Nanobody Mutants Against a DNA-3-Methyladenine Glycosylase 2 Family Protein

The target is a DNA-3-methyladenine glycosylase 2 family protein from Promicromonospora, possibly one domain of it.

Target sequence: MSDAPAVTPTPTWGEVFPWFREVMAEDDAWYVGQVDSKTDIGIARLADAAVTRLKSLPVGRLFPAVRRVERLDELTWPKHRLLNALHRGGCFTGDDLSYMVIAEMLSWESVGPVIVKQILEVVALEEIRASTTR

Starting nanobody, numbered sequentially along the chain: EVQLVESGGGLVQPGGSLRLSCTTSTSLSSIVSMGWYRQAPGKQRELVASITRRGRTFYADSMKGRFTISRDNARNTVFLEMNNLTTEDTAVYYCNAIAPKDRYELDDYWGQGTQVTVSS

In silico complex, binder last:
Amino acid sequence: MSDAPAVTPTPTWGEVFPWFREVMAEDDAWYVGQVDSKTDIGIARLADAAVTRLKSLPVGRLFPAVRRVERLDELTWPKHRLLNALHRGGCFTGDDLSYMVIAEMLSWESVGPVIVKQILEVVALEEIRASTTR
Amino acid sequence: EVQLVESGGGLVQPGGSLRLSCTTSTSLSSIVSMGWYRQAPGKQRELVASITRRGRTFYADSMKGRFTISRDNARNTVFLEMNNLTTEDTAVYYCNAIAPKDRYELDDYWGQGTQVTVSS
């Protein structure tokens, strides 16, 4: 049985981010929704959960697609200071960022939860893009 | 493929101490982070402590001040020093490594576990 070729099924938040279901199980509205619905809110919730509840994990454990990114300046950064913070922290490639433990980024000078969450929102958008393009 | 071997578990009286060891089959420099988790019967596996490639450590709140995680790169070994043990620390302790699975993904690797029993 095959789907119509004009529409590719949009994955759910739980399909793209399996860890989201385990962390946000009480909030079922998000993990069963599709990633193209309320995307800004969804990536903000993912980034907040990562920083507050999962900061002992490396970025690449939560957002595996970032490791495929050869250079971080290839991503779309809404603010120059986000990429600058990454460069000052020694992250130039997707490998560098994927290996960075979230709490280590929080220890960087002039880098707090807001900056880290904004970085992770960009990375979450890349995960969504990778999941929808095959 | 990362293989992990734990040792150092056993039976200890309350107030006692143990040191767990976890030896890896690969260099610690190729592992993103190492950690210790524990699981008591009927409970979910929980983080005890972890240590990154750069030496930064993290502890669960209840372990702070009693447990110390450390690493010896020359011996590919991570240690967990546990002091002032109570019966609430009784669990199977698992060594964990987060390391590359392939070009694109990181994965968790786990040891077989070592039993720690705190009983008078």
């Amino acid at each position: 049985m095959s789907d119509a070729p004009a529409v590719t099924p949009t994955p759910t938040w739980g399909e793209v981010f399996p860890w989201f279901r385990e962390v946000m199980a009480e909030d079922d509205a998000w993990y069963v929704g599709q990633v193209d619905s309320k995307t800004d809110i969804g990536i903000a919730r993912l980034a907040d959960a990562a920083v507050t509840r999962l900061k002992s994990l490396p970025v690449g454990r939560l957002f595996p697609a970032v490791r495929r990114v050869e250079r971080l300046d290839e991503l779309t950064w809404p603010k120059h200071r986000l990429l600058n913070a990454l460069h000052r922290g020694g992250c130039f490639t997707g490998d560098d960022l994927s290996y960075m433990v979230i709490a280590e980024m929080l220890s960087w000078e002039s880098v707090g939860p807001v900056i880290v969450k904004q970085i992770l929102e960009v990375v979450a958008l890349e995960e969504i893009r990778a999941s929808t393009t095959r | 493929e990362v293989q992990l071997v734990e040792s150092g578990g056993g039976l200890v009286q309350p107030g006692g101490s143990l040191r767990l060891s976890c030896t890896t089959s690969t260099s610690l420099s190729s592992i993103v982070s190492m950690g210790w988790y524990r699981q008591a019967p009927g409970k979910q596996r929980e983080l005890v402590a972890s240590i990154t490639r750069r030496g930064r450590t993290f502890y669960a709140d209840s372990m702070k001040g009693r447990f110390t995680i450390s690493r010896d790169n020359a011996r590919n070994t991570v240690f967990l020093e546990m002091n002032n043990l109570t019966t609430e620390d009784t669990a199977v302790y698992y060594c964990n490594a987060i390391a590359p699975k392939d070009r694109y993904e990181l994965d968790d690797y786990w040891g077989q576990g070592t039993q720690v029993t705190v009983s008078s």

All structures and binding outcomes here are computed estimates, not measurements, and only experiments could confirm them.

Mutant 1. The reference, meaning the best design so far, is the starting nanobody. My guess is that leucine in place of Val32, combined with glutamine in place of Asp102, weakens binding, so the reference stays. In the reference, the binder's Val32, in CDR1, packs against the target's Pro58 and Tyr99, while Asp102, in CDR3, uses its backbone to hydrogen-bond the target's Arg67. The mutant's pose is too uncertain to show what replaces these contacts. The first replacement keeps a nonpolar side chain and the second removes a negative charge, but the pair alone cannot say which one costs more.

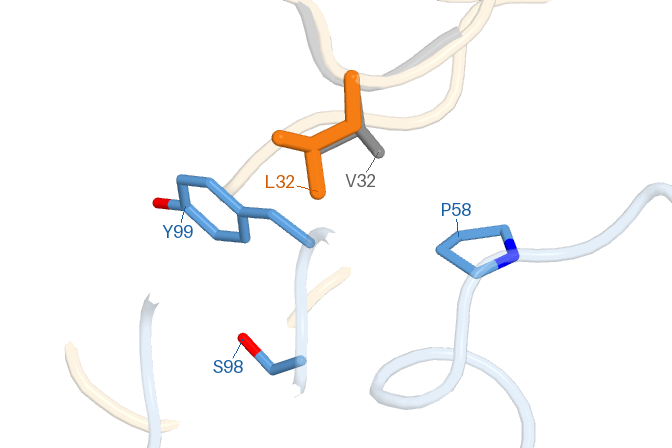
Leucine in place of Val32, laid onto the earlier design's pose, with the old side chain in gray, the new one in orange, and the target's Pro58, Ser98 and Tyr99 in blue. The close-ups each come from a single predicted structure, whose polar contacts are dashed; the description keeps to bonds found in a majority of the models.

Mutant 2. Swapping in serine for Asp102 alone is predicted to leave the nanobody a weaker binder of the target. The reference is still the starting design. The residue sits in CDR3, where its backbone hydrogen-bonds the target's Arg67, and the model gives no trustworthy placement for the serine version. Serine has a backbone too, so the lost side chain probably matters: aspartate's negative charge suits a neighborhood containing a positive arginine, and neutral serine cannot supply it.

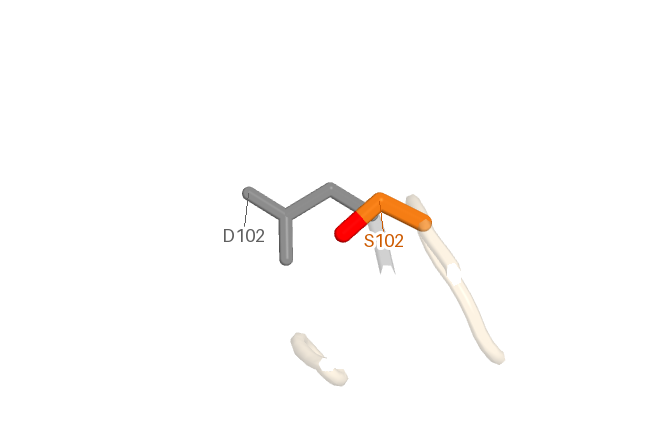
Serine in place of Asp102, with no target residue close enough to be drawn.

Mutant 3. Should the binder carry phenylalanine in place of Tyr104, its affinity for the target is expected to hold steady. The replacement is not carried forward. Tyr104, in CDR3, packs against the target's Arg68 in the reference; the contacts of the new phenylalanine cannot be read with confidence. Both side chains have an aromatic ring, and only tyrosine has the hydroxyl, so that hydroxyl probably contributes little here.

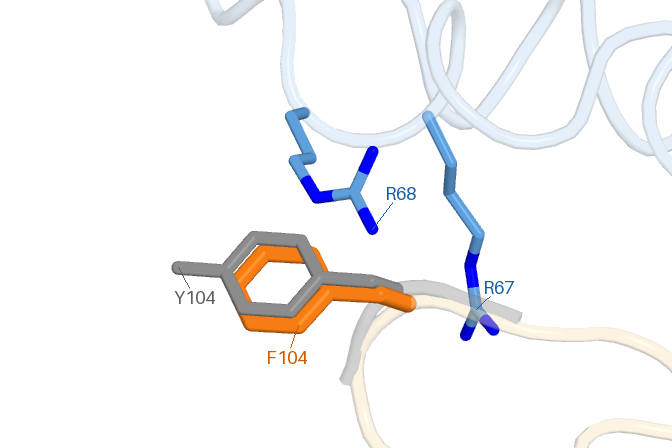
Phenylalanine in place of Tyr104, near the target's Arg67 and Arg68.

Mutant 4. My guess is that tyrosine in place of Glu105 strengthens binding, and this mutant becomes the new reference. In the starting design, Glu105, in CDR3, hydrogen-bonds the target's Arg67 through its backbone. In the mutant that bond is no longer seen, and the tyrosine side chain packs against the target's Pro64 instead. A likely reason is that a large aromatic ring covers a nonpolar proline better than a charged glutamate does.

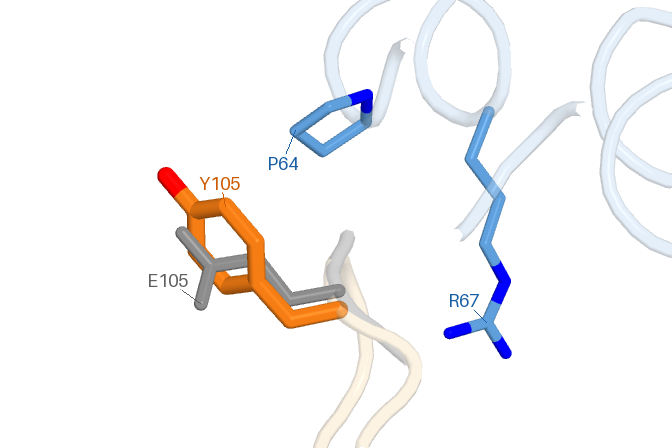
Tyrosine in place of Glu105, with the target's Pro64 and Arg67.

Mutant 5. Swapping in proline for Arg54 is predicted to leave the nanobody a much weaker binder of the target, so the reference keeps its arginine. Arg54 lies in CDR2, where it makes only slight contact with the target's Gly89 and Glu104. Those contacts look too small to account for so large a loss, and the mutant's own pose is unreliable. Proline is unusually rigid, so one possibility is that it disturbs the shape of the loop.

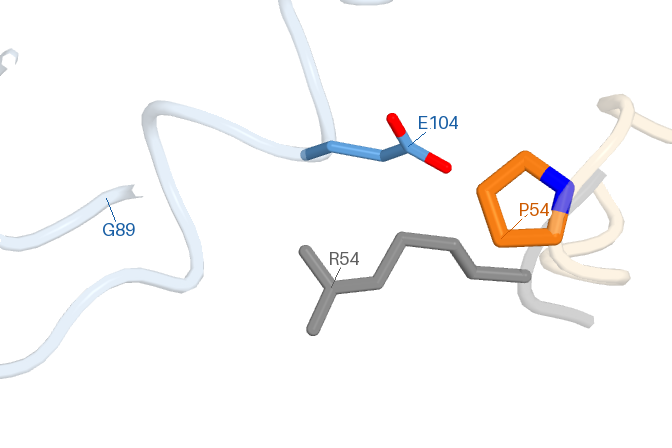
Proline in place of Arg54, with the target's Gly89 and Glu104.

Mutant 6. Should the binder carry arginine in place of Thr52 and tyrosine in place of Arg103, its affinity for the target is expected to fall sharply. Neither replacement is kept. In the reference, Thr52, in CDR2, packs against the target's Val101 and Glu104 and also hydrogen-bonds Glu104. Arg103, in CDR3, reaches the target's Arg67 with a backbone hydrogen bond. No dependable pose shows what becomes of either site. Arginine is far bulkier than threonine and may not fit, but this mutant cannot separate the two effects.

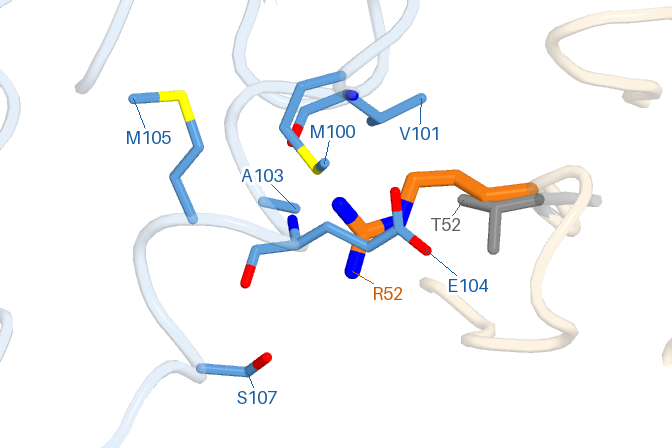
Arginine in place of Thr52, laid onto the earlier design's pose, near target residues including Val101, Ala103 and Glu104.

Mutant 7. My guess is that tyrosine in place of Phe58 leaves binding unchanged, and the reference stays as it is. This CDR2 residue packs against the target's Lys55 and Ser56, and the tyrosine does the same. The aromatic ring is common to both, so it probably does most of the work, with the added hydroxyl bringing no clear benefit.

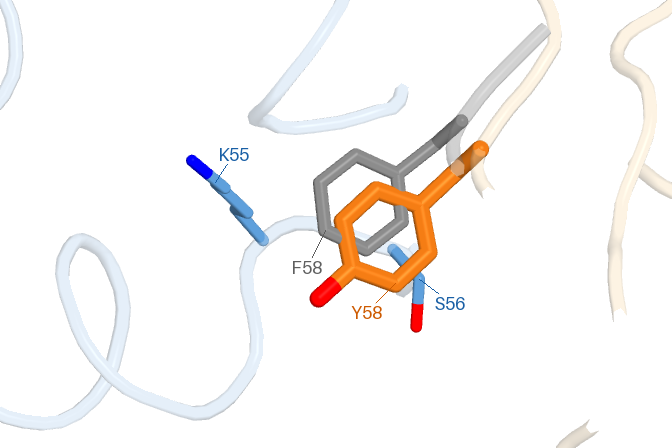
Tyrosine in place of Phe58, with the target's Lys55 and Ser56.

Mutant 8. Swapping in threonine for Leu106 is predicted to leave the nanobody a much weaker binder of the target, and the replacement is dropped. Leu106, in CDR3, packs against the target's Pro58, Gly60 and Tyr99. How the threonine would sit is not resolved. Threonine is smaller and more polar than leucine, so it probably fills this partly nonpolar site poorly.

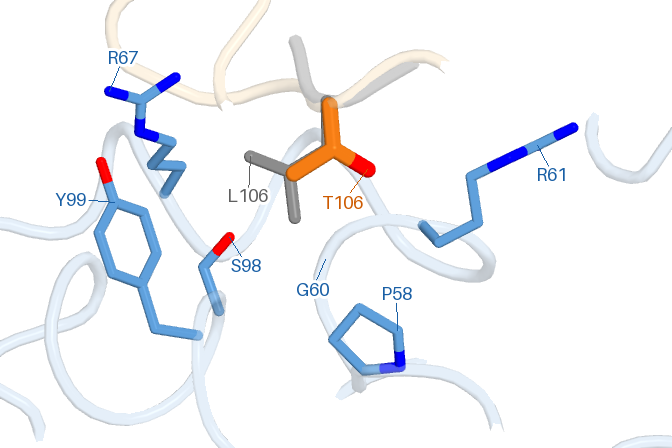
Threonine in place of Leu106, laid onto the earlier design's pose, near target residues including Pro58, Gly60 and Tyr99.

Mutant 9. Should the binder carry arginine in place of Thr52 as its only change, its affinity for the target is expected to fall sharply. The reference keeps threonine, with its packing on the target's Val101 and Glu104 and its hydrogen bond to Glu104. Once more the arginine cannot be placed reliably. A positive charge near Glu104 might have seemed attractive, so size is the likelier problem. This replacement is enough for a large predicted loss by itself; what tyrosine at position 103 added in mutant 6 remains unknown.

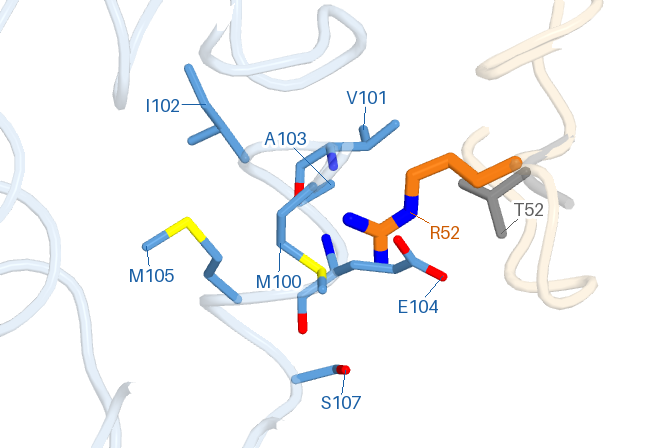
Arginine in place of Thr52 alone, laid onto the earlier design's pose, near target residues including Val101 and Glu104.

Mutant 10. My guess is that aspartate in place of Tyr105 weakens binding, so the tyrosine gained in mutant 4 stays. In the reference, this CDR3 side chain packs against the target's Pro64. The aspartate version has no pose firm enough to interpret. Aspartate is small and charged, with no ring to lay against a proline, which probably explains the loss.

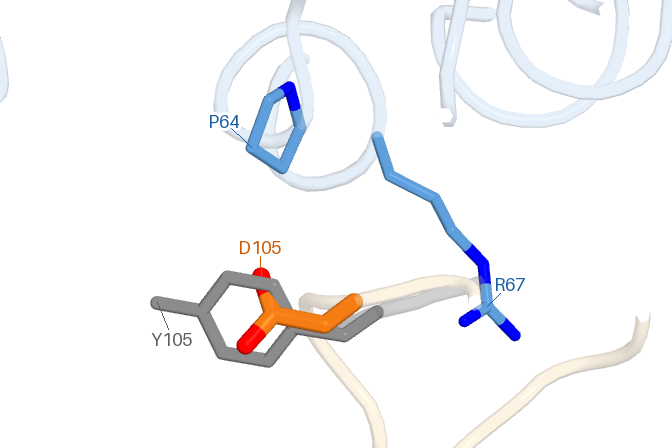
Aspartate in place of Tyr105, with the target's Pro64 and Arg67.

Mutant 11. Swapping in isoleucine for Ser33 and phenylalanine for Leu106 is predicted to leave the nanobody an equally good binder of the target. The reference does not change. Ser33, in CDR1, just grazes the target's Val101; isoleucine adds equally light touches on Ser56 and Pro58. Phe106 keeps leucine's contacts with Pro58, Gly60 and Tyr99 and adds Arg61, Arg67 and Ser98. The contacts do not explain why this wider reach brings no gain, and two opposing effects could be cancelling out.

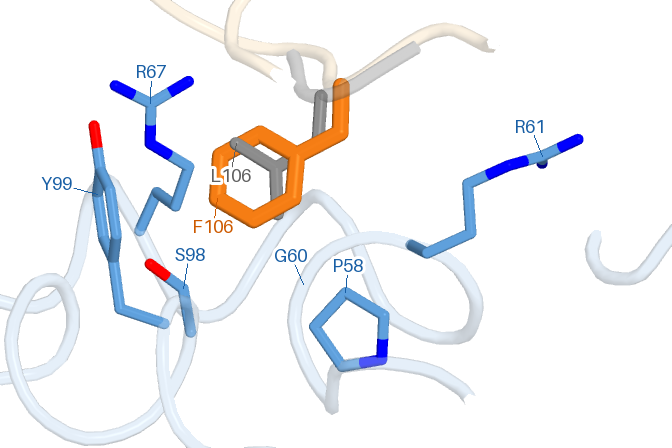
Phenylalanine in place of Leu106, near target residues including Pro58, Arg61, Arg67 and Tyr99.

Mutant 12. Should the binder carry leucine in place of Ser33, its affinity for the target is expected to rise, and this mutant becomes the new reference. The CDR1 serine had only a glancing contact with the target's Val101, whereas the leucine packs properly against both Val101 and Pro58. A nonpolar side chain meeting two nonpolar residues is the probable source of the gain.

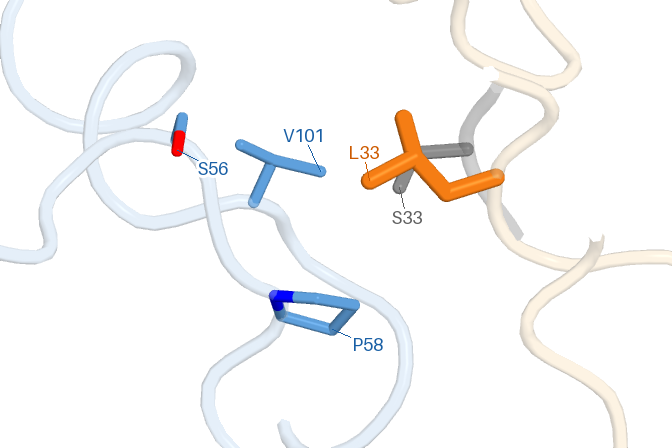
Leucine in place of Ser33, with the target's Ser56, Pro58 and Val101.

Mutant 13. My guess is that glutamate in place of Tyr105 weakens binding, so the reference keeps its tyrosine. This replacement restores the starting residue in the improved background. Where tyrosine packs against the target's Pro64, glutamate makes only faint contact with Pro64 and Arg67. Being near a positive arginine apparently does not make up for losing the aromatic ring, in line with mutants 4 and 10.

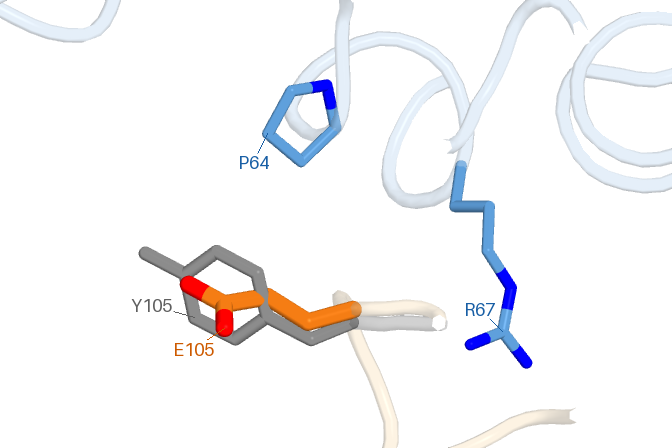
Glutamate in place of Tyr105, with the target's Pro64 and Arg67.

Mutant 14. Swapping in phenylalanine for Arg56 and glycine for Tyr104 is predicted to leave the nanobody a much stronger binder of the target, and the mutant becomes the new reference. In CDR2, Arg56 packed against the target's Glu104; Phe56 packs against Ala103, Glu104 and Ser107. In CDR3, Tyr104 packed on Arg68, while Gly104 offers a backbone hydrogen bond to Arg67. Nearby, Tyr105 and Leu106 gain packing on Arg67 and Arg61, but Asp102 loses its backbone bond to Arg67. The broader nonpolar contact of Phe56 is a plausible contributor, though the two replacements were never tested apart.

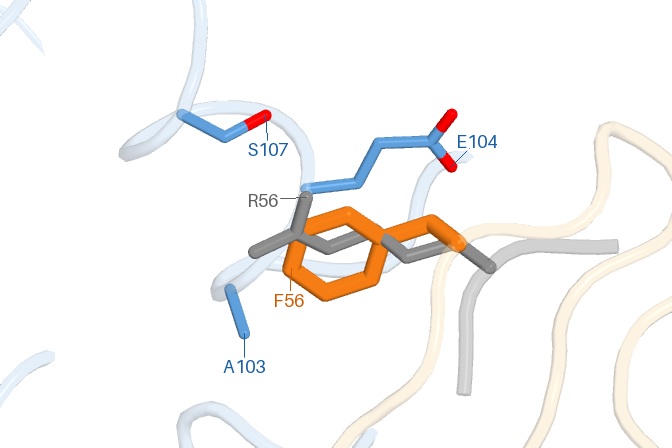
Phenylalanine in place of Arg56, with the target's Ala103, Glu104 and Ser107.

Mutant 15. Should the binder carry glutamine in place of Gly104, its affinity for the target is expected to rise, and this mutant becomes the new reference. The glycine's backbone bond to the target's Arg67 gives way to glutamine packing against Pro64, Ala65 and Arg68. Around it, Asp102 regains its backbone bond to Arg67, while Arg103 loses its own and Tyr105 loses contacts with Arg67 and Arg68. Glycine has no side chain to cover this surface, so glutamine's extra reach probably outweighs those losses.

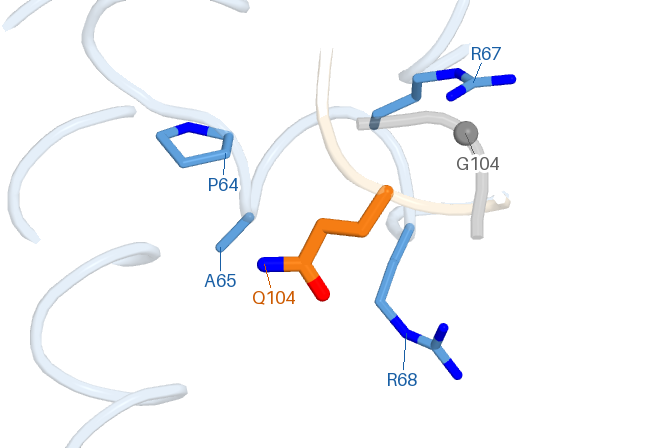
Glutamine in place of Gly104, with the old binder laid onto the new pose and the target's Pro64, Ala65, Arg67 and Arg68 drawn.

Mutant 16. My guess is that lysine in place of Leu33, together with valine in place of Ile98, greatly weakens binding, and neither is kept. In the reference, Leu33 packs against the target's Pro58 and Val101, and Ile98, in CDR3, against Pro58 and Arg61. The mutant's contacts cannot be read with confidence. Lysine puts a charge where the target is nonpolar, whereas valine is merely a little smaller than isoleucine, so lysine is the likelier culprit, but the pair does not prove it.

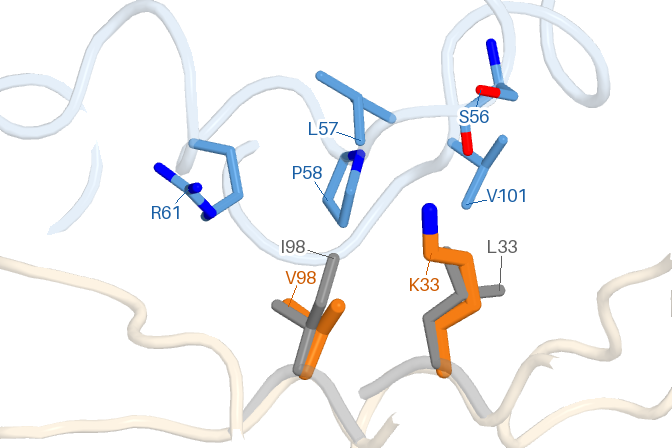
Lysine in place of Leu33 and valine in place of Ile98, laid onto the earlier design's pose, near target residues including Pro58, Arg61 and Val101.

The best design overall is mutant 15, which carries Leu33, Phe56, Gln104 and Tyr105 and is predicted to bind far better than the starting nanobody.

Final sequence: EVQLVESGGGLVQPGGSLRLSCTTSTSLSSIVLMGWYRQAPGKQRELVASITRRGFTFYADSMKGRFTISRDNARNTVFLEMNNLTTEDTAVYYCNAIAPKDRQYLDDYWGQGTQVTVSS

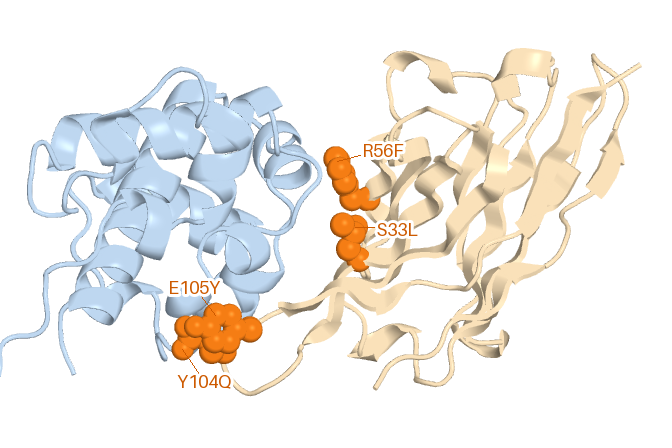
The whole final complex, with the target in pale blue, the binder in pale orange, and the side chains that differ from the start as orange spheres.

What does this target want from a binder? Around its Pro58, Val101 and Tyr99, the predictions favor nonpolar side chains. Leucine suits position 33 better than serine, and lysine there is best avoided, though it was tried only alongside another change. Leucine also suits position 106, where threonine is costly and phenylalanine is at best neutral in a pair. Val32 and Ile98 serve the same surface, but neither was tested alone.

Near Pro64, the predictions favor tyrosine at position 105 over either acidic residue. Position 104 accepts tyrosine or phenylalanine about equally, and glutamine improves on glycine. At position 102, aspartate is preferred to serine, consistent with a negative charge being useful near Arg67.

In CDR2, the predictions favor keeping threonine at 52 rather than bulky arginine, avoiding proline at 54, and keeping an aromatic ring at 58, with or without a hydroxyl. Phenylalanine at 56 looks promising against Ala103 and Glu104, but its share of the gain in mutant 14 is unresolved. Asp108 forms a modelled salt bridge with the target's Arg61 and was never varied, so keeping it is the cautious choice.